The binder covers a mostly nonpolar patch of large ribosomal subunit protein uL18, where the end of a helix meets nearby loops and strands. It is a nanobody, numbered here sequentially along its chain. Every gain, loss or lack of change described below is a computed estimate rather than a measurement, as is every structure.

Target: MASTLTVRKSLSDRAKARARRQARGRKKIFGTVERPRMVVTRSSKHVFVQVIDDVAGNTLVSASTMEAELREMSGDKTAKAARVGTIIGERAKAAGITKVVFDKAGNQYHGRIAALADAAREAGLDF

Starting binder: EVQLVESGGGVVQPGGSLRLSCVASRIDFDRSVFAWYRQTPGNQRDWLATIFSGGSTRYADSVKGRFTVSRDNAKNTVYLQMNSLRPEDTALYYCRDLINNYWGQGTLVTVSS

The two are predicted to dock like this:
Amino acid sequence: MASTLTVRKSLSDRAKARARRQARGRKKIFGTVERPRMVVTRSSKHVFVQVIDDVAGNTLVSASTMEAELREMSGDKTAKAARVGTIIGERAKAAGITKVVFDKAGNQYHGRIAALADAAREAGLDF
Amino acid sequence: EVQLVESGGGVVQPGGSLRLSCVASRIDFDRSVFAWYRQTPGNQRDWLATIFSGGSTRYADSVKGRFTVSRDNAKNTVYLQMNSLRPEDTALYYCRDLINNYWGQGTLVTVSS
């Protein structure tokens, strides 16, 4: 069954481009039971990461800058993104997840996304 | 404060079976994630199996096909069914709440003839 790409008509050109990149990435990126998908999404203020079993359709572990530790943490958004990367790596490993497929959800690989990903690798995730 | 109590350990012959239980209290059990680990003297705790809040499960290669993790949300209990046991399965077995980061006390399993 072909998936339907949904792009909101009222989105700015930048937001529409991001939505198209995310949709293309998802077509090629699929998490399995043995290697789940780690997807990172961001807003202007926060970063969210989920590790997803696409076969079962469930989130396995997650982390975000909305958590109490990160709300109380001093430092810039990049430092907080790195801390989220460490946390998701530790949570994944505790659950027996060492290999993931990385999904940057249409975001470019720099700034907060790169900091999160680098820290997750330092914590032991393979992707 | 979360409390996890394992039980069901004992002595069993190779090829035998045991069912471990982990009863949790003072916890939002339905939303938590549980894992089983085991430890031999002088070694770190090895991950064996995880059961997620949505019911998905994962297993270490060393136990896949022989061990089954399950949960009964009505009883706040996690189980580890261990079949086809081998002498190398001898260890202290722990359950762990991965959300709250609490460990049980452990239950000893000995597989010997």

The target's Ala94 and Ala95 end the helix, with Gly96 and Ile97 in the following loop. Its Val33 and Glu34 lie in another loop, and Asp53, Asn58 and Leu60 in strands. Each mutant is compared with the baseline, the best design so far, and all edits are to the binder.

## Mutant 1: F52M

Phe52, in CDR2, rests against the target's Leu60 and Ala95. Replacing it with methionine is predicted to impair binding severely. The model finds no reliable binding pose, perhaps because a flexible chain cannot replace the broad, flat ring.

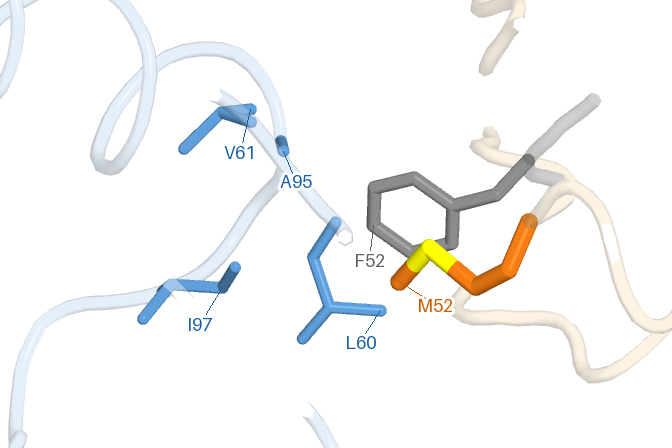
F52M beside target Leu60, Ala95 and Ile97, with the old side chain gray, the new one orange and target residues blue. The close-ups each come from a single predicted structure, whose polar contacts are dashed; a bond that most other predictions lack is treated as absent in the text.

## Mutant 2: T50H, R96K, L98P

Thr50, in CDR2, touches target Ala95 and hydrogen-bonds to its backbone. In CDR3, Arg96 grazes target Ala94, while Leu98 lies against both alanines. Together the edits are expected to hurt badly. No convincing complex forms: histidine may crowd the helix end, or proline may distort CDR3.

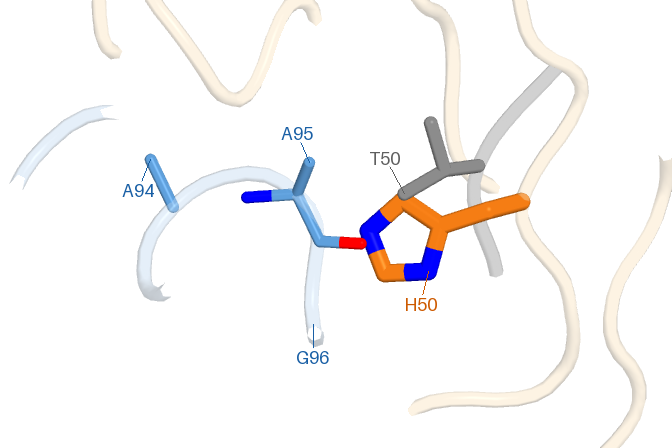
T50H near target Ala94, Ala95 and Gly96.

## Mutant 3: F52Y, G54E, L98R

Phe52 and Leu98 flank target Ala95, and Gly54, in CDR2, only brushes target Asn58. This mutant is far less likely to bind, by the model. Its placement is uncertain, possibly because polar groups now intrude on nonpolar contacts, though no single edit can be blamed.

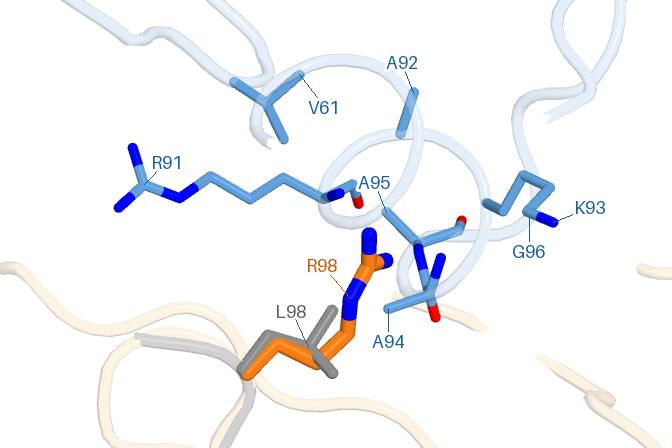
L98R laid onto the baseline pose, near target Arg91, Ala94 and Ala95.

## Mutant 4: T50V, R58P, R96M

Arg58, in CDR2, contacts target Val33 and Ile97 and hydrogen-bonds to the Val33 backbone. Thr50 bonds to the backbone of target Ala95, and Arg96 skims target Ala94. The combination is predicted to diminish binding sharply. It has no dependable pose, plausibly because valine and proline cannot make those side-chain hydrogen bonds.

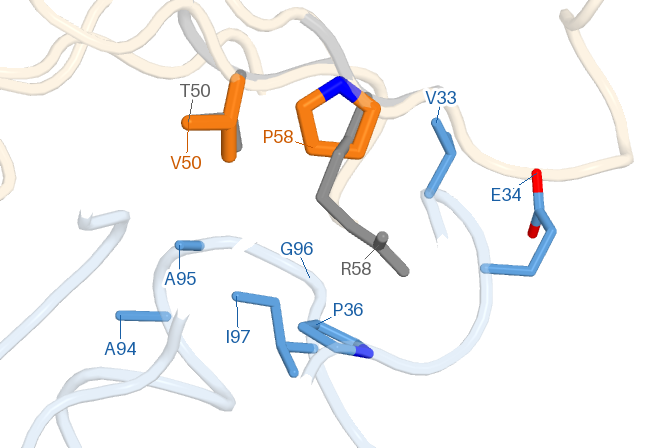
R58P and T50V laid onto the baseline pose, near target Val33, Ala95 and Ile97.

## Mutant 5: D28N

Asp28, in CDR1, makes no lasting contact with the target. Asparagine is expected to make little difference and is not kept. It too stays clear of the target.

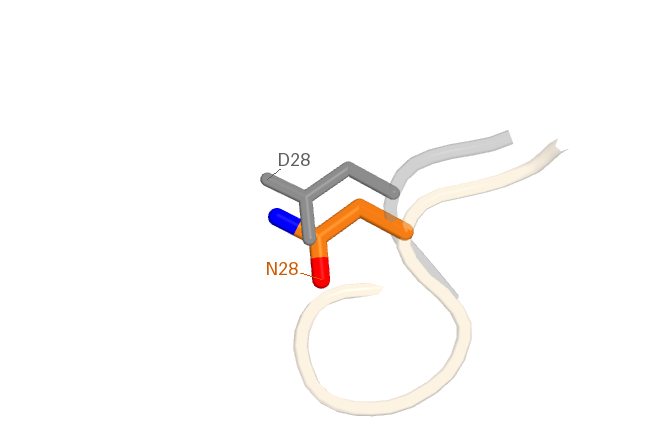
D28N, with no target residue close enough to draw.

## Mutant 6: R58K

Arg58 lies against target Val33 and Ile97, bonding to the backbone of the former. With lysine, the design is expected to be a stronger binder, and it becomes the baseline. Lys58 gives up that hydrogen bond but forms a salt bridge with target Glu34 and packs against Gly96 and Ile97. The slimmer side chain probably places its charge better while its carbons still cover the nonpolar surface.

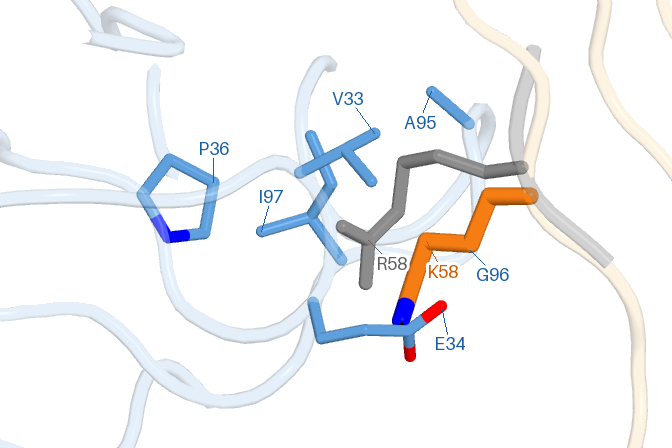
R58K among target Val33, Glu34, Gly96 and Ile97.

## Mutant 7: F52G

In this baseline, Phe52 reaches target Ile97 as well as Leu60 and Ala95. Glycine is expected to hurt greatly. The model cannot settle on a pose, presumably because removing the side chain leaves a hole among those residues.

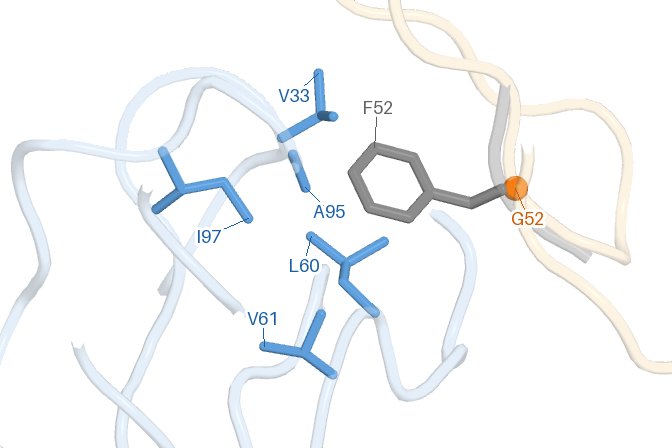
F52G laid onto the baseline pose, near target Leu60, Ala95 and Ile97.

## Mutant 8: K58F

Lys58 pairs with target Glu34 and lies along Gly96 and Ile97. Phenylalanine makes the design much less likely to bind, by the model. No trustworthy pose remains, suggesting that this site needs a flexible, positively charged side chain more than nonpolar bulk.

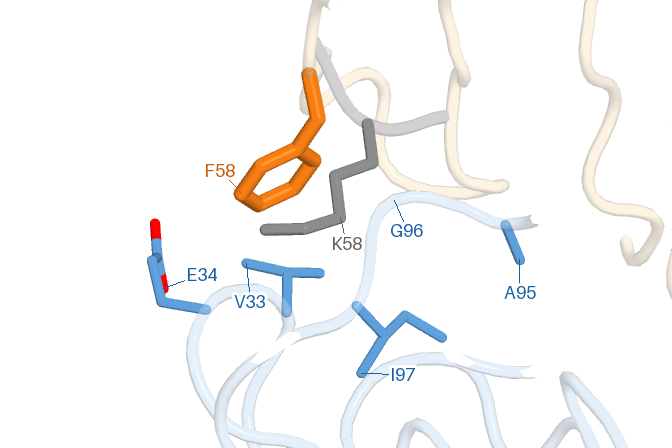
K58F near target Glu34, Gly96 and Ile97.

## Mutant 9: V33T, S56V, N101D

The binder's Val33, in CDR1, grazes target Leu60. Ser56, in CDR2, now hydrogen-bonds to target Asp53, having begun with Asn58, and Asn101, in CDR3, has no stable contact. The trio is predicted to boost binding, and all three edits enter the baseline.

Val56 trades the hydrogen bond for packing against target Val33 and Leu60, and Lys58 also gains contact with that valine. Thr33 still only grazes Leu60, and Asp101 stays out of contact. Added nonpolar packing is the likeliest explanation, but S56V is never tested alone.

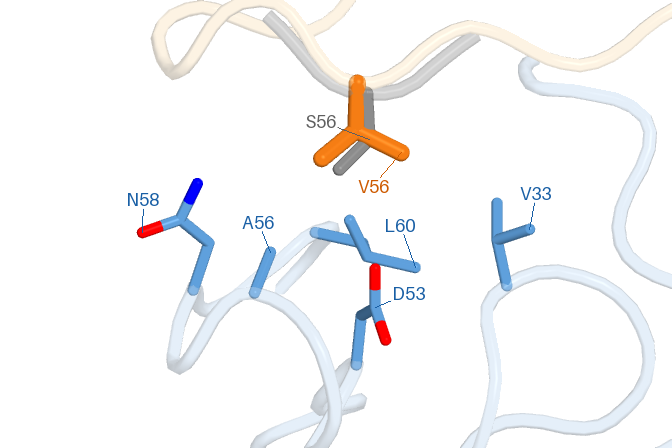
S56V near target Val33, Asp53, Asn58 and Leu60.

## Mutant 10: F52L

Phe52 sits among target Leu60, Ala95 and Ile97. The leucine version is expected to be a far weaker binder. It lacks a credible pose, which suggests that being hydrophobic is not enough here and that the ring's size and shape matter.

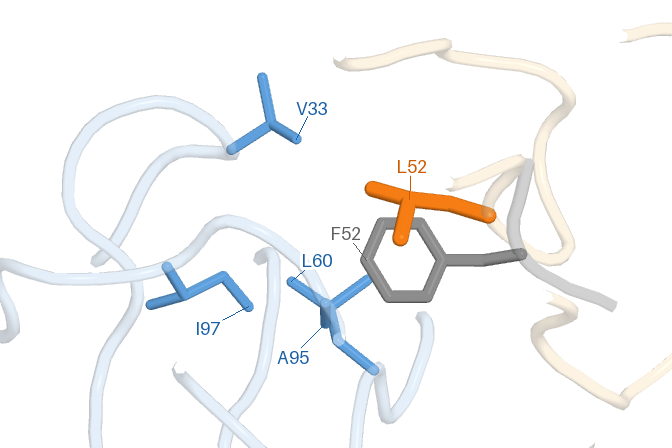
F52L near target Leu60, Ala95 and Ile97.

## Mutant 11: D28N

Asp28 still lies away from the target in the current baseline. The edit again leaves predicted binding about the same and is set aside. Asn28 finds no partner, so this charge seems unimportant.

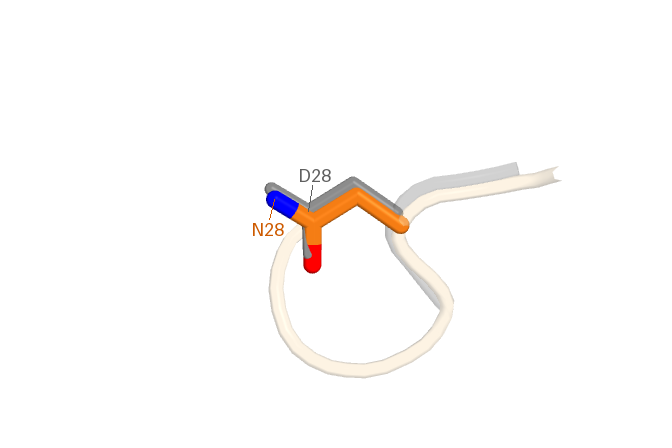
D28N, with no target residue within drawing range.

## Mutant 12: A35V, F52V, K58D

Ala35, in CDR1, just reaches target Ala94. Phe52 covers target Leu60, Ala95 and Ile97, and Lys58 pairs with target Glu34. These edits are predicted to impair binding heavily. The pose becomes unreliable, perhaps because Val52 fills too little space while Asp58 repels Glu34.

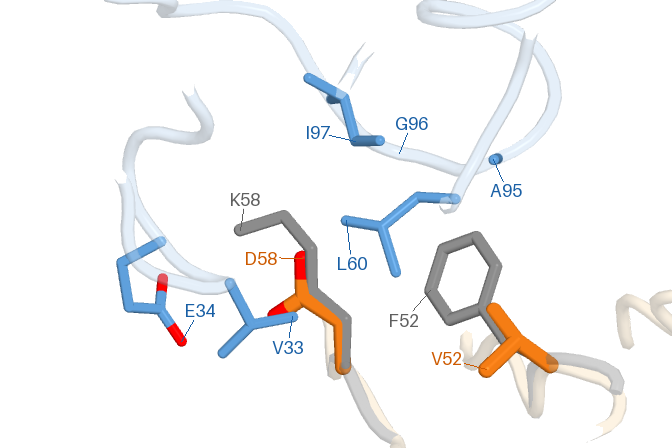
K58D and F52V laid onto the baseline pose, near target Glu34, Leu60 and Ile97.

## Mutant 13: T33H, F52Y, K58Q

Thr33 lightly touches target Leu60, Phe52 packs on that same residue, and Lys58 bridges to target Glu34. A much weaker binder is expected. The model offers no firm pose. Glutamine cannot form the salt bridge, and tyrosine's hydroxyl may fit poorly, but their effects cannot be separated from the histidine's.

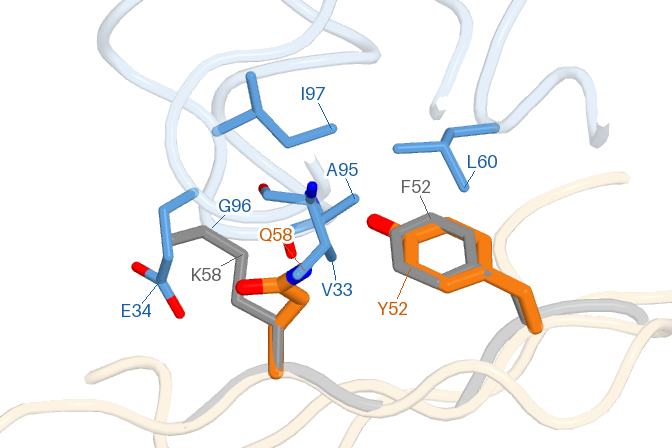
F52Y and K58Q laid onto the baseline pose, near target Glu34, Leu60 and Ala95.

## Mutant 14: I99T

Ile99 follows Leu98 in CDR3 but has no persistent target contact. Threonine is expected neither to help nor to hurt, so the baseline stands. Thr99 also misses the target, which probably explains the tolerance.

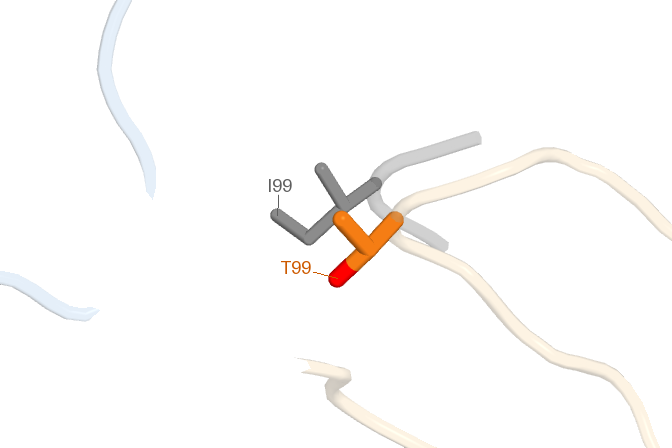
I99T, with no target residue near enough to show.

## Mutant 15: L98Y

Leu98 rests on target Ala94 and Ala95. Tyrosine is predicted to diminish binding drastically. No well-defined complex emerges, possibly because the long, rigid ring cannot fit against the helix end.

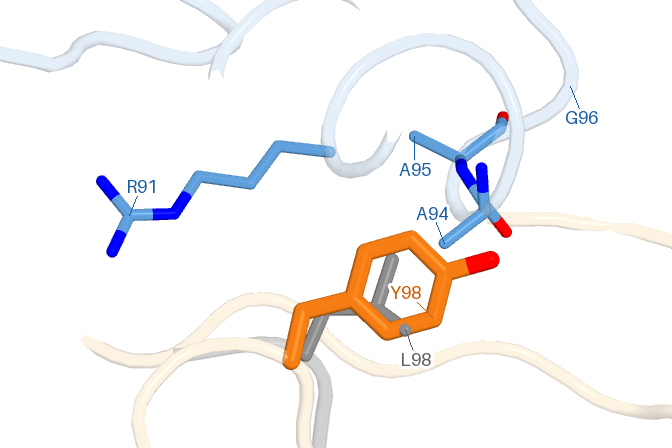
L98Y laid onto the baseline pose, near target Arg91, Ala94 and Ala95.

## Mutant 16: D30S, R31A, S53I

Asp30 and Arg31, in CDR1, and Ser53, in CDR2, all lack steady target contacts. The mutant is about as likely to bind, by the model, and is not adopted. None of the replacements engages the target, even the larger isoleucine.

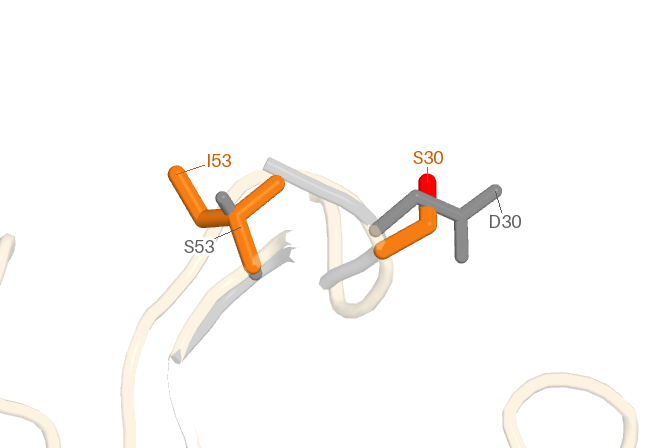
S53I and D30S, with no target residue close enough to draw.

## Mutant 17: D30S

Asp30, which sits off the interface, now changes alone. Predicted binding is essentially unchanged, and the baseline stays. Ser30 makes no contact. Elsewhere, framework Lys64 recovers a salt bridge with target Glu34 that the starting design has, without evident benefit.

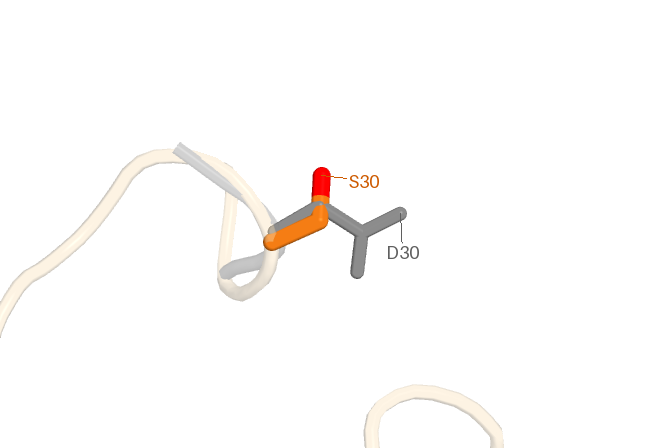
D30S, with no target residue in range.

## Mutant 18: F52N, T57G, L98I

Phe52 and Leu98 both press on target Ala95, while Thr57, in CDR2, skims target Val33. The set is expected to hurt considerably. Its pose is unresolved. Putting small, polar asparagine in place of the ring could suffice, though the other edits may contribute.

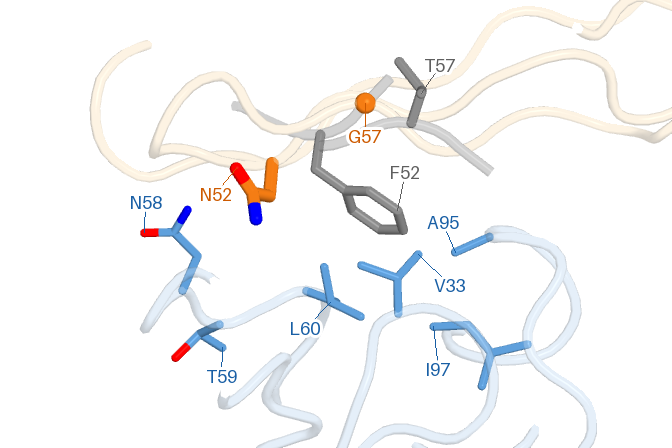
F52N and T57G near target Val33, Leu60, Ala95 and Ile97.

## What the target asks of a binder

The best design is mutant 9, carrying V33T, S56V, R58K and N101D. It is predicted to bind far better than the start, and its interface is modelled with confidence.

Final binder: EVQLVESGGGVVQPGGSLRLSCVASRIDFDRSTFAWYRQTPGNQRDWLATIFSGGVTKYADSVKGRFTVSRDNAKNTVYLQMNSLRPEDTALYYCRDLINDYWGQGTLVTVSS

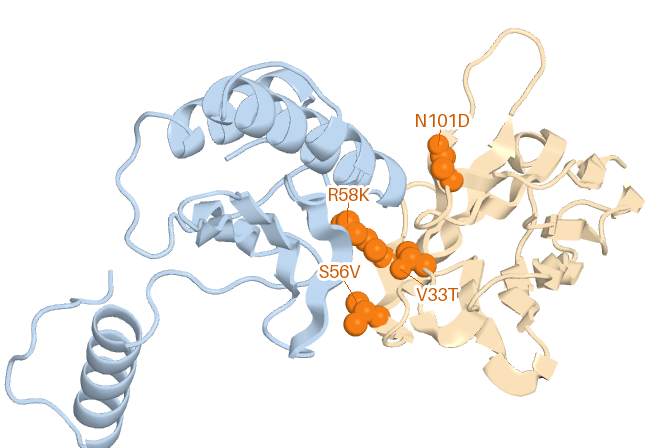
The final complex, with the target pale blue, the binder pale orange and side chains that differ from the start as orange spheres.

The predictions favor close nonpolar packing with a few well-placed polar bonds. Binder position 52 wants phenylalanine against target Leu60, Ala95 and Ile97. Position 58 does best with lysine, which covers target Val33, Gly96 and Ile97 while pairing with Glu34. Leucine suits position 98, against the two alanines. A small hydrophobic residue at 56 appears useful, though that evidence comes from combined edits.

Binder Tyr37 and Thr50 hydrogen-bond to the backbone of target Ala94 and Ala95, respectively, and Trp47 covers Ala95 and Gly96. These look worth preserving, although framework Tyr37 and Trp47 are never edited, and Thr50 changes only alongside other residues.

The predictions argue against losing the ring at 52, removing the positive charge at 58, or placing a bulky aromatic at 98. The edits tried at binder positions 28, 30, 31, 53 and 99, away from the interface, are tolerated but bring no predicted gain.